Target, a nucleic acid/nucleotide deaminase of a polymorphic toxin system from Pseudonocardiaceae: MLRGRRNAPMTGHIEVDGRDYGTLSATHQDTWTTEVAQRIRALGMPADALNVKNHVEMKAVVATVRSGARNARVIINHAPCGSEPRAPIGCEQYLPVFIPKGCSVTVLGTDAQGNLFQQTYLGRAPA

Starting design, a 91-residue minibinder: MSKKKKMKKAAKALKKKLKRLRKKGASKEDILFEIMDDEKLAPLEDIFYYYTRYYKNKAEGRELSEEILSEFKAAKEFVKENGLDIDVLFN

Predicted structure:
């Protein structure tokens, strides 16, 4: 019905300041999901941002914050939601206001045409 | 318990929660936070996801993909079948 139909990665590989955090699911609630939701609330982001609380890109941010690190790399098999021209709002738009200032998340993936997607998102969230 | 049964149980919980929050005069934004971050409503997360995508993109004047249109239609049918009144929260 609804699961797995979103243009979001099913899984992703995450590294935080060179530390391997392994593979995380984009479709299962886990403790990272809880921390993402908590950070969305703490930052005063709109409630509708909770729609991406399971996404690997968002989970990578909270892993970075928790470890006191500055940089994360996320390897996924899609482009972040909201990254295509005229795409619906998604992680592309949320990431800059979710990532702490001074931190970054680099997403490596594949767009719908099979081309390499690589984007570094610089944070603007309050420290 | 099957996914369908879990969703129907969560729909009943949502209906009760909405009635309580609306009676208390909770704001639209506060209601959204309460329902989208509630573990008891986790079986409805895809409903909330496609409602969010549909209404946000319509409000921004963005083209809606076939995926979003199809999934929102299914979500709206479920919402209607279970007597839920949530469109106003996302629109």
């Amino acid at each position: 019905m609804l699961r797995g139909r979103r243009n979001a990665p099913m899984t992703g590989h995450i590294e935080v300041d060179g530390r391997d955090y392994g593979t995380l699911s984009a479709t299962h609630q886990d403790t990272w999901t809880t921390e993402v939701a908590q950070r969305i609330r703490a930052l005063g982001m709109p409630a509708d941002a909770l729609n991406v609380k399971n996404h690997v890109e968002m989970k990578a941010v909270v892993a970075t914050v928790r470890s006191g690190a500055r940089n994360a790399r996320v390897i996924i098999n899609h482009a972040p939601c909201g990254s295509e021209p005229r795409a619906p709002i998604g992680c592309e738009q949320y990431l800059p206001v979710f990532i702490p200032k001074g931190c970054s998340v680099t997403v490596l993936g594949t767009d719908a045409q099979g081309n390499l997607f690589q984007q570094t998102y610089l944070g603007r969230a309050p420290a | 318990m099957s996914k369908k049964k879990k969703m129907k149980k969560a729909a009943k919980a949502l209906k009760k929660k909405l009635k309580r929050l609306r009676k208390k005069g909770a704001s639209k934004e506060d209601i959204l936070f309460e329902i989208m971050d509630d573990e008891k409503l986790a079986p409805l997360e895809d409903i909330f996801y496609y409602y969010t995508r549909y209404y946000k993109n319509k409000a921004e004047g963005r083209e809606l993909s076939e995926e979003i249109l199809s999934e929102f239609k299914a979500a709206k049918e479920f919402v209607k079948e279970n007597g839920l009144d949530i469109d106003v929260l996302f629109n």

The site on the target has a helical part, where I40, A47 and L50 offer nonpolar surface among R41, D48 and N51. Target loops add the positive charges of R6 and K53, along with a stretch from G82 to I89 that offers backbone hydrogen bonds and the nonpolar P88 and I89. From here on, target residues are labeled as such, and all others belong to the binder. Every structure and verdict here is a model's prediction about the interface, not a measurement.

Step 1 is E67->A, in helix 4, and the calculation is indifferent to it. The glutamate only grazes target R5, and the alanine has no consistent partner. E45 picks up a hydrogen bond to target N54 without evident benefit. The starting design remains the current lead.

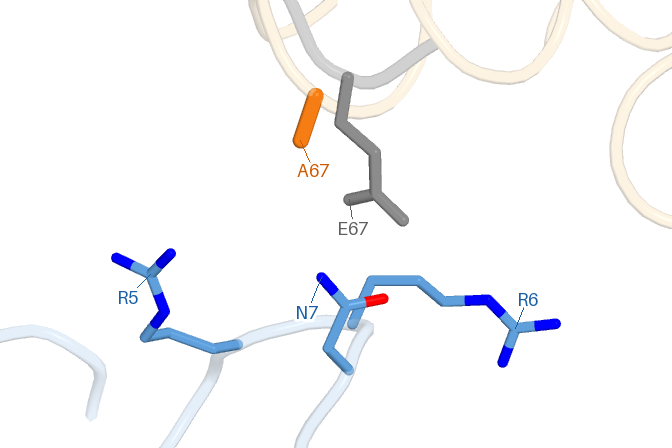
E67->A with target R5, R6 and N7, showing the old side chain in gray, the new one in orange and target residues in blue. These views use one predicted model apiece and draw its polar contacts as dashes; the text counts only contacts that most of the models share.

Step 2, N57->E in helix 3, comes out about level with the current lead. The asparagine rests against target P88, which the glutamate hardly reaches. E34 gains a salt bridge to target R41, while M36 loses contact with target N51 and R53 loses its hydrogen bond to the backbone of target I89. These shifts may cancel out, and N57 stays.

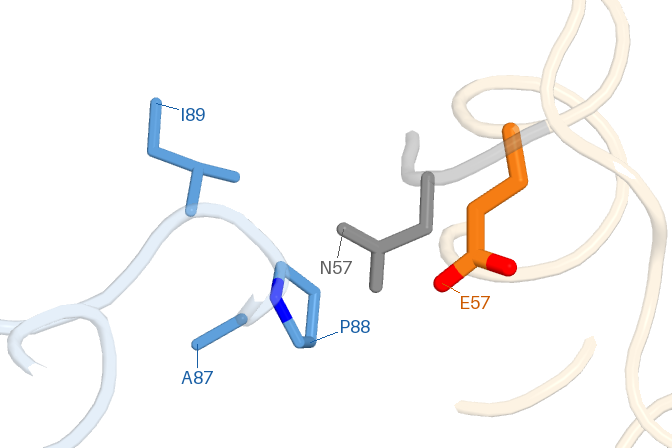
N57->E with target A87, P88 and I89.

Step 3 makes D37->R in helix 2, which the calculation disfavors. The aspartate forms a salt bridge with target R41, and the arginine variant cannot be placed reliably on the target. Reversing the charge probably turns an attraction into a repulsion, so D37 is retained.

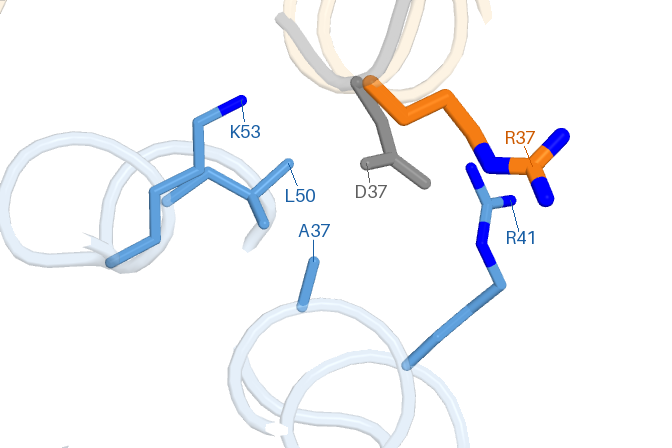
D37->R, overlaid on the earlier design's pose, with target A37, R41, L50 and K53.

In step 4, F33->H in helix 2 is disfavored. The phenylalanine lies against target R41, A47 and L50, whereas histidine leaves the binding mode uncertain. Its smaller, more polar ring is presumably a poorer match for a patch made of nonpolar side chains and the carbon stem of an arginine. The mutation is dropped.

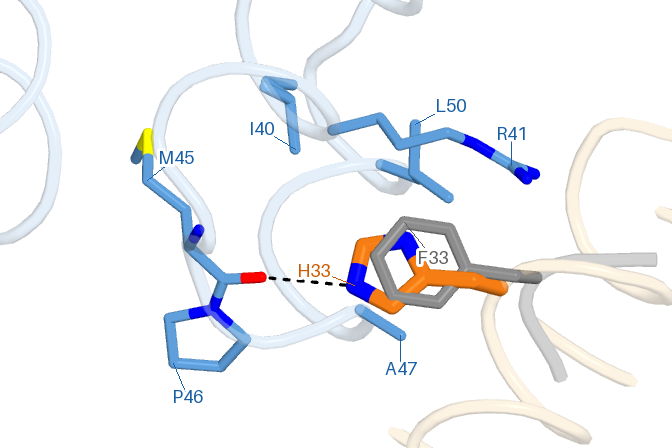
F33->H with target I40, R41, M45, P46, A47 and L50.

Step 5, A75->K in helix 4, makes no appreciable difference. Neither residue keeps up contact with the target, so the position appears to lie outside the interface. R53 gains a hydrogen bond to target N51, but the current lead is unchanged.

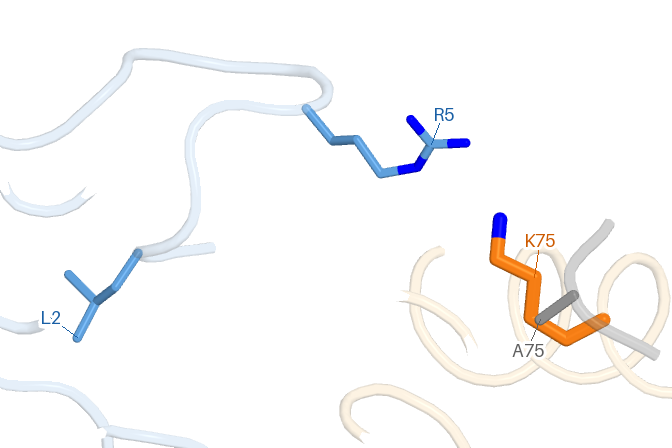
A75->K with target L2 and R5.

Step 6 introduces E45->V in helix 3, and the calculation goes against it. The glutamate pairs with target K53 in a salt bridge, and with valine no trustworthy arrangement of the complex emerges. Loss of the charge is a likely cause, and valine's modest helix propensity may contribute. E45 stays.

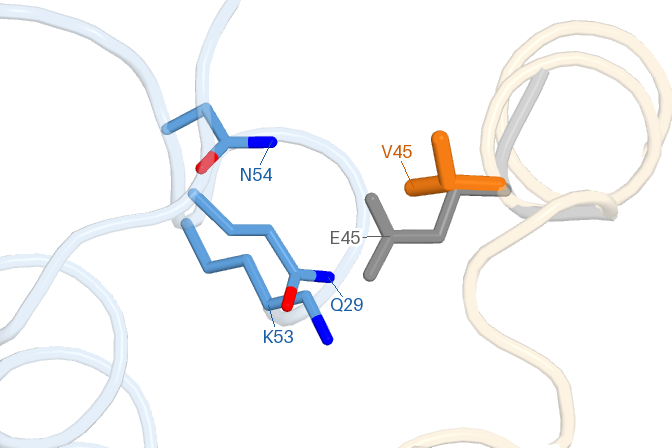
E45->V, overlaid on the earlier design's pose, with target Q29, K53 and N54.

Step 7, K56->R in helix 3, is favored by the calculation. Both residues lie against target D48 and I89 and form a salt bridge with that aspartate. Elsewhere, E34 gains a salt bridge to target R41, and M36 exchanges contact with target N51 for target A47. The unchanged partners at position 56 do not explain the gain, though arginine's flat guanidinium group may meet the carboxylate with better geometry. This variant becomes the current lead.

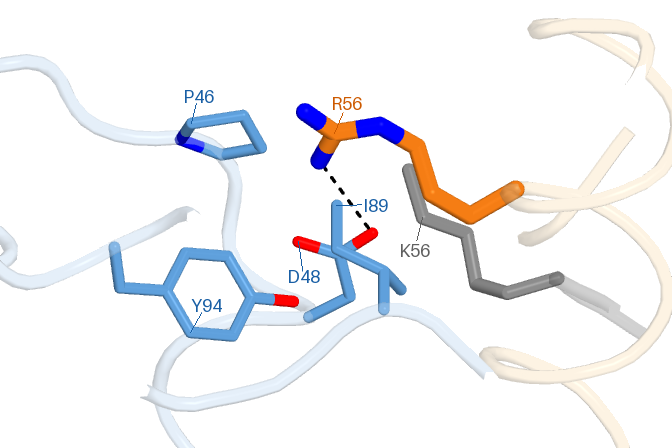
K56->R with target P46, D48, I89 and Y94.

Step 8 places E60->F in the loop after helix 3, and it is strongly disfavored. The glutamate only brushes target I89, yet the variant has no dependable placement on the target. So slight a contact does not account for the drop; perhaps the ring cannot be accommodated in these surroundings. The current lead keeps E60.

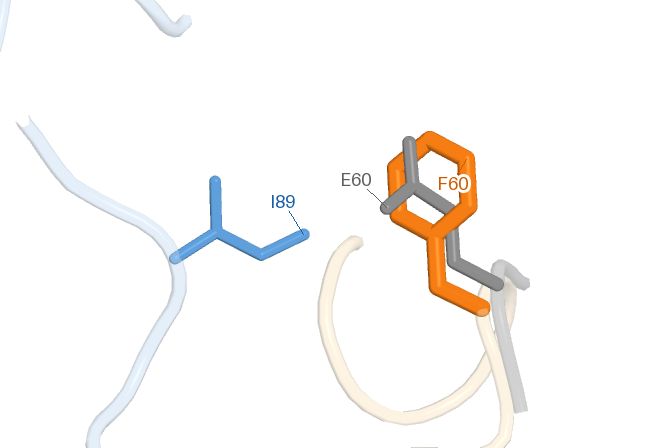
E60->F with target I89.

Step 9 is Y49->D in helix 3, a mutation the calculation disfavors. The tyrosine leans on target N51, while the aspartate hydrogen-bonds to that residue and forms a salt bridge with target R6. Meanwhile D46 loses its own bridge to target R6, E34 loses its bridge to target R41, and M36 shifts from target A47 to target D48. The new charge pair seems merely to replace an existing one, at the cost of aromatic packing. Y49 is retained.

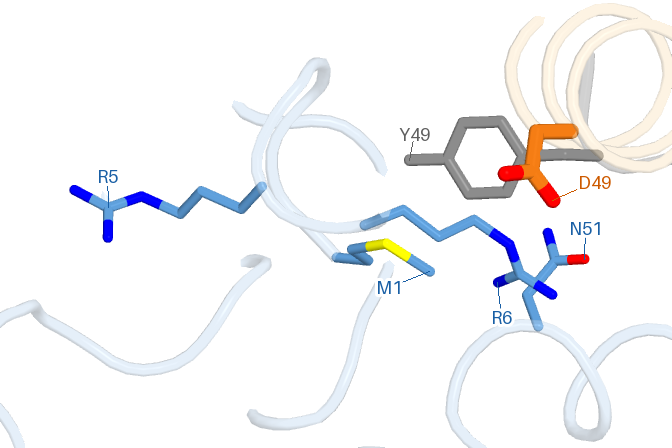
Y49->D with target M1, R5, R6 and N51.

In step 10, R53->A in helix 3 is favored. Alanine preserves the contact with target P88 but gives up arginine's hydrogen bond to the backbone of target I89. Y49 now reaches target P88, and N57 trades its contact with that proline for a hydrogen bond to the backbone of target A87. M36 gains contact with target D48, and the bridge from E34 to target R41 disappears. A small side chain may let the target loop settle more comfortably against helix 3. The current lead now carries K56->R and R53->A.

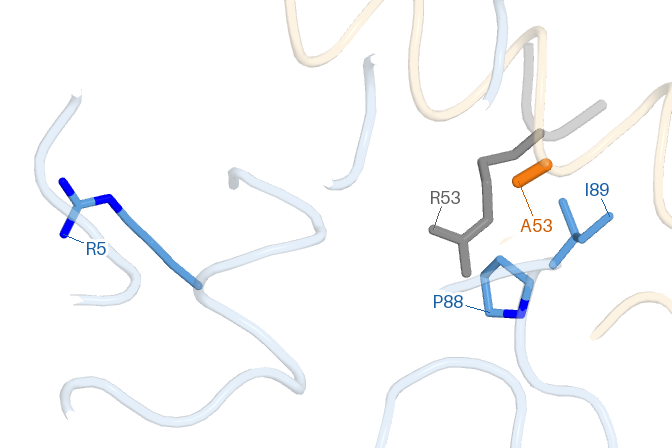
R53->A with target R5, P88 and I89.

Step 11 applies the loop mutation E60->F to this new lead, and the calculation favors it. Where glutamate skims target I89, phenylalanine packs against it, a natural pairing of nonpolar groups. N57 also comes into contact with target I89 and releases the backbone of target A87, while R56 leaves target I89 and M36 leaves target D48. Only R53->A distinguishes this variant from that of step 8, so the value of the ring depends on position 53. Removing the long arginine plausibly makes room for this arrangement around the isoleucine. F60 joins the current lead.

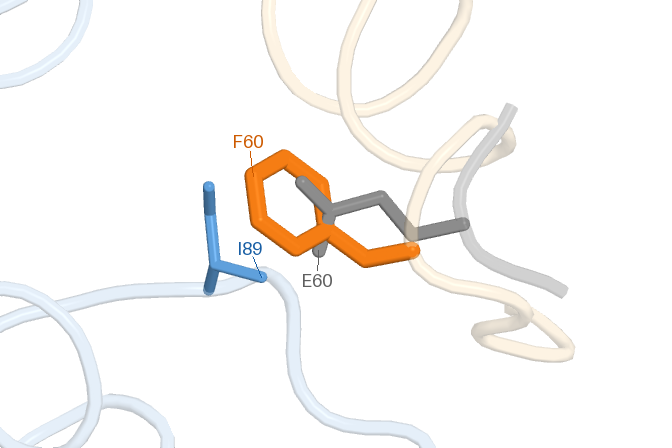
E60->F with target I89.

Step 12, L32->H in helix 2, is heavily disfavored. Histidine makes fuller contact with target A47 than the leucine does, but E29 loses its hydrogen bond to that residue's backbone and M36 loses its packing there. M36 meets target N51 instead, R56 regains target I89, and N57 moves from target I89 to the backbone of target A87. The polar ring may be displacing more useful neighbors around target A47. L32 stays.

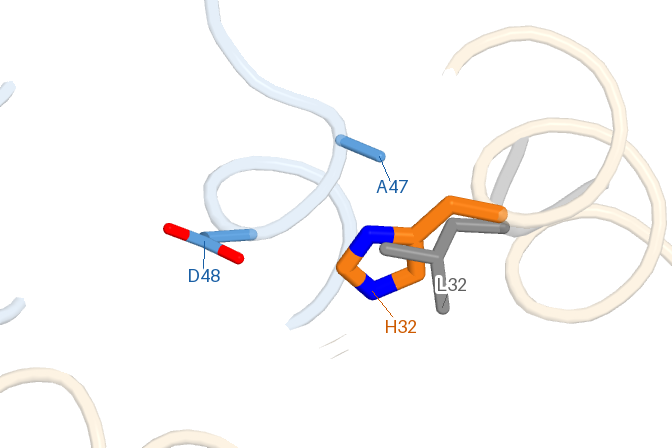
L32->H with target A47 and D48.

Step 13 makes R56->I in helix 3, and the calculation disfavors it by a wide margin. Arginine supplies both packing and a salt bridge at target D48, and with isoleucine the modeled complex becomes unreliable. A short, branched hydrocarbon cannot pair with the carboxylate, which likely explains the loss. The mutation is discarded.

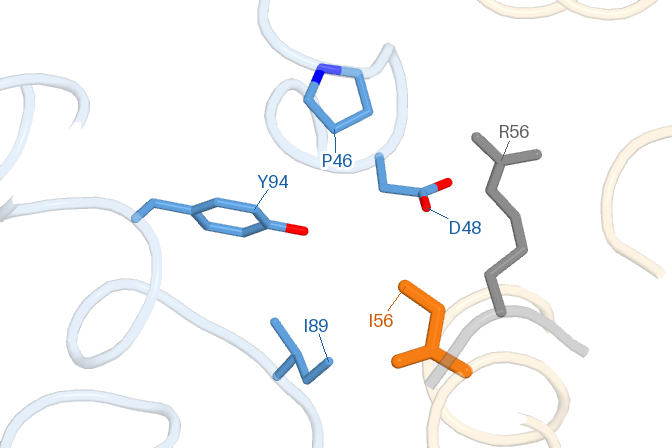
R56->I with target P46, D48, I89 and Y94.

Step 14, E63->L in the loop after helix 3, is neutral in the calculation. Either side chain makes only glancing contact with target R86, suggesting that the negative charge contributes little here. Y49 gains a contact with target L2, and the current lead stands.

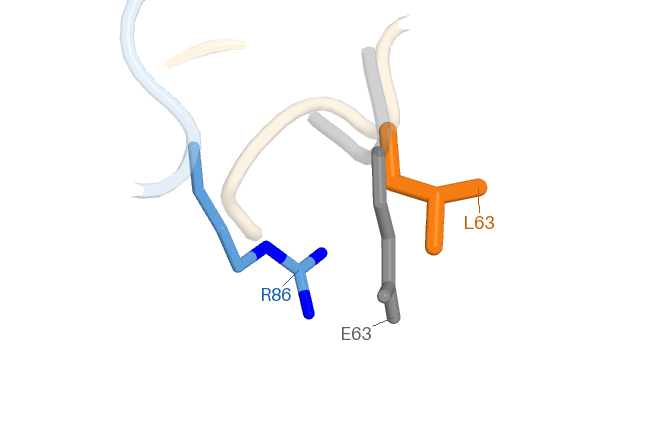
E63->L with target R86.

Step 15 brings R62->Y to the same loop and is sharply disfavored. Arginine hydrogen-bonds to the backbone of target G82 and A87 while lying against target I89, and tyrosine keeps only the packing. N57 switches from target I89 to the backbone of target A87, L32 meets target A47, and S65 meets target R86, without making up the difference. The guanidinium group can donate hydrogen bonds in several directions, and probably fastens the target loop in a way tyrosine cannot. R62 is retained.

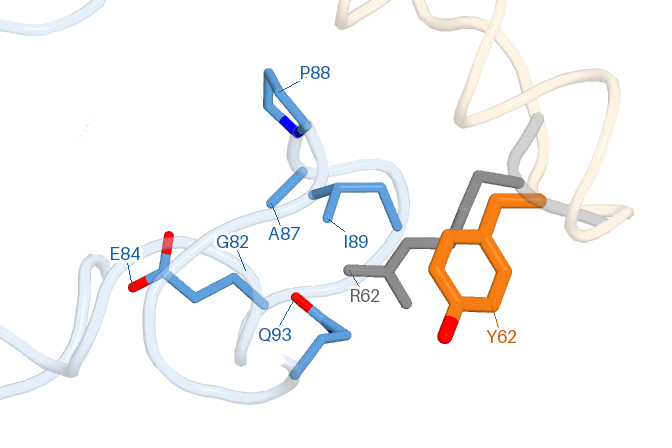
R62->Y with target G82, E84, A87, P88, I89 and Q93.

In step 16, R56->N in helix 3 is strongly disfavored. Asparagine still hydrogen-bonds to target D48, but the salt bridge and packing are gone. Taken with lysine and isoleucine at this position, the result suggests that reach and positive charge matter and that polarity alone is insufficient. R56 stays.

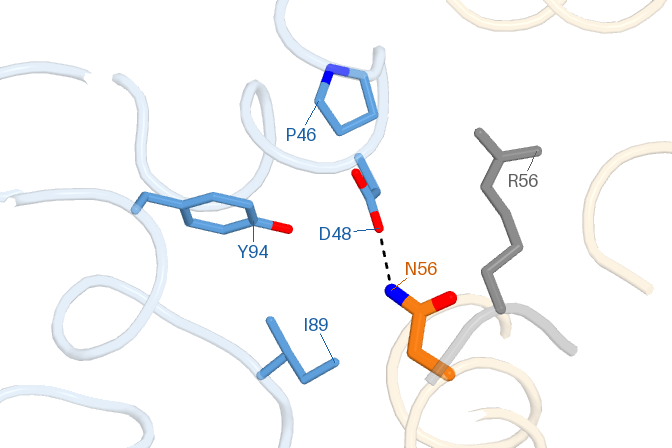
R56->N with target P46, D48, I89 and Y94.

The best design overall is the lead from step 11, with K56->R, R53->A and E60->F: MSKKKKMKKAAKALKKKLKRLRKKGASKEDILFEIMDDEKLAPLEDIFYYYTAYYRNKAFGRELSEEILSEFKAAKEFVKENGLDIDVLFN

The calculation favors it greatly over the starting design and predicts its interface with confidence.

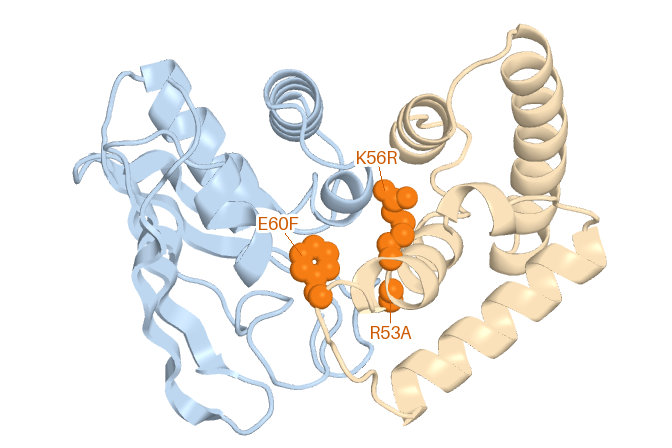
The whole final complex, with the target in pale blue, the binder in pale orange and the side chains that differ from the start as orange spheres.

Against this target, the predictions favor matched charges. Position 56 does best with arginine facing target D48, less well with lysine, and far worse with isoleucine or asparagine. Acidic residues are preferred at 37 and 45 over the arginine and valine tried there. Their partners shift, with D37 pairing with target K53 and E45 with target R6 in the final model, so the preference may reflect the positive surface more than any fixed pair.

On the helical part of the site, the predictions favor phenylalanine at 33, against target I40, R41, P46, A47 and L50, and tyrosine at 49, spanning target R6, N51 and P88. E29, M36 and T52 also make contacts here, though no mutation tests them. Histidine at 32 or 33 and aspartate at 49 are best avoided, even where they add a contact.

At the target loop from G82 to I89, the predictions favor arginine at 62 for backbone hydrogen bonds, a small alanine at 53 against target P88, and phenylalanine at 60 against target I89. That ring is favored alongside A53 and strongly disfavored alongside R53, and tyrosine is a poor substitute at 62. The mutations tried at 57, 63, 67 and 75 offer no predicted advantage.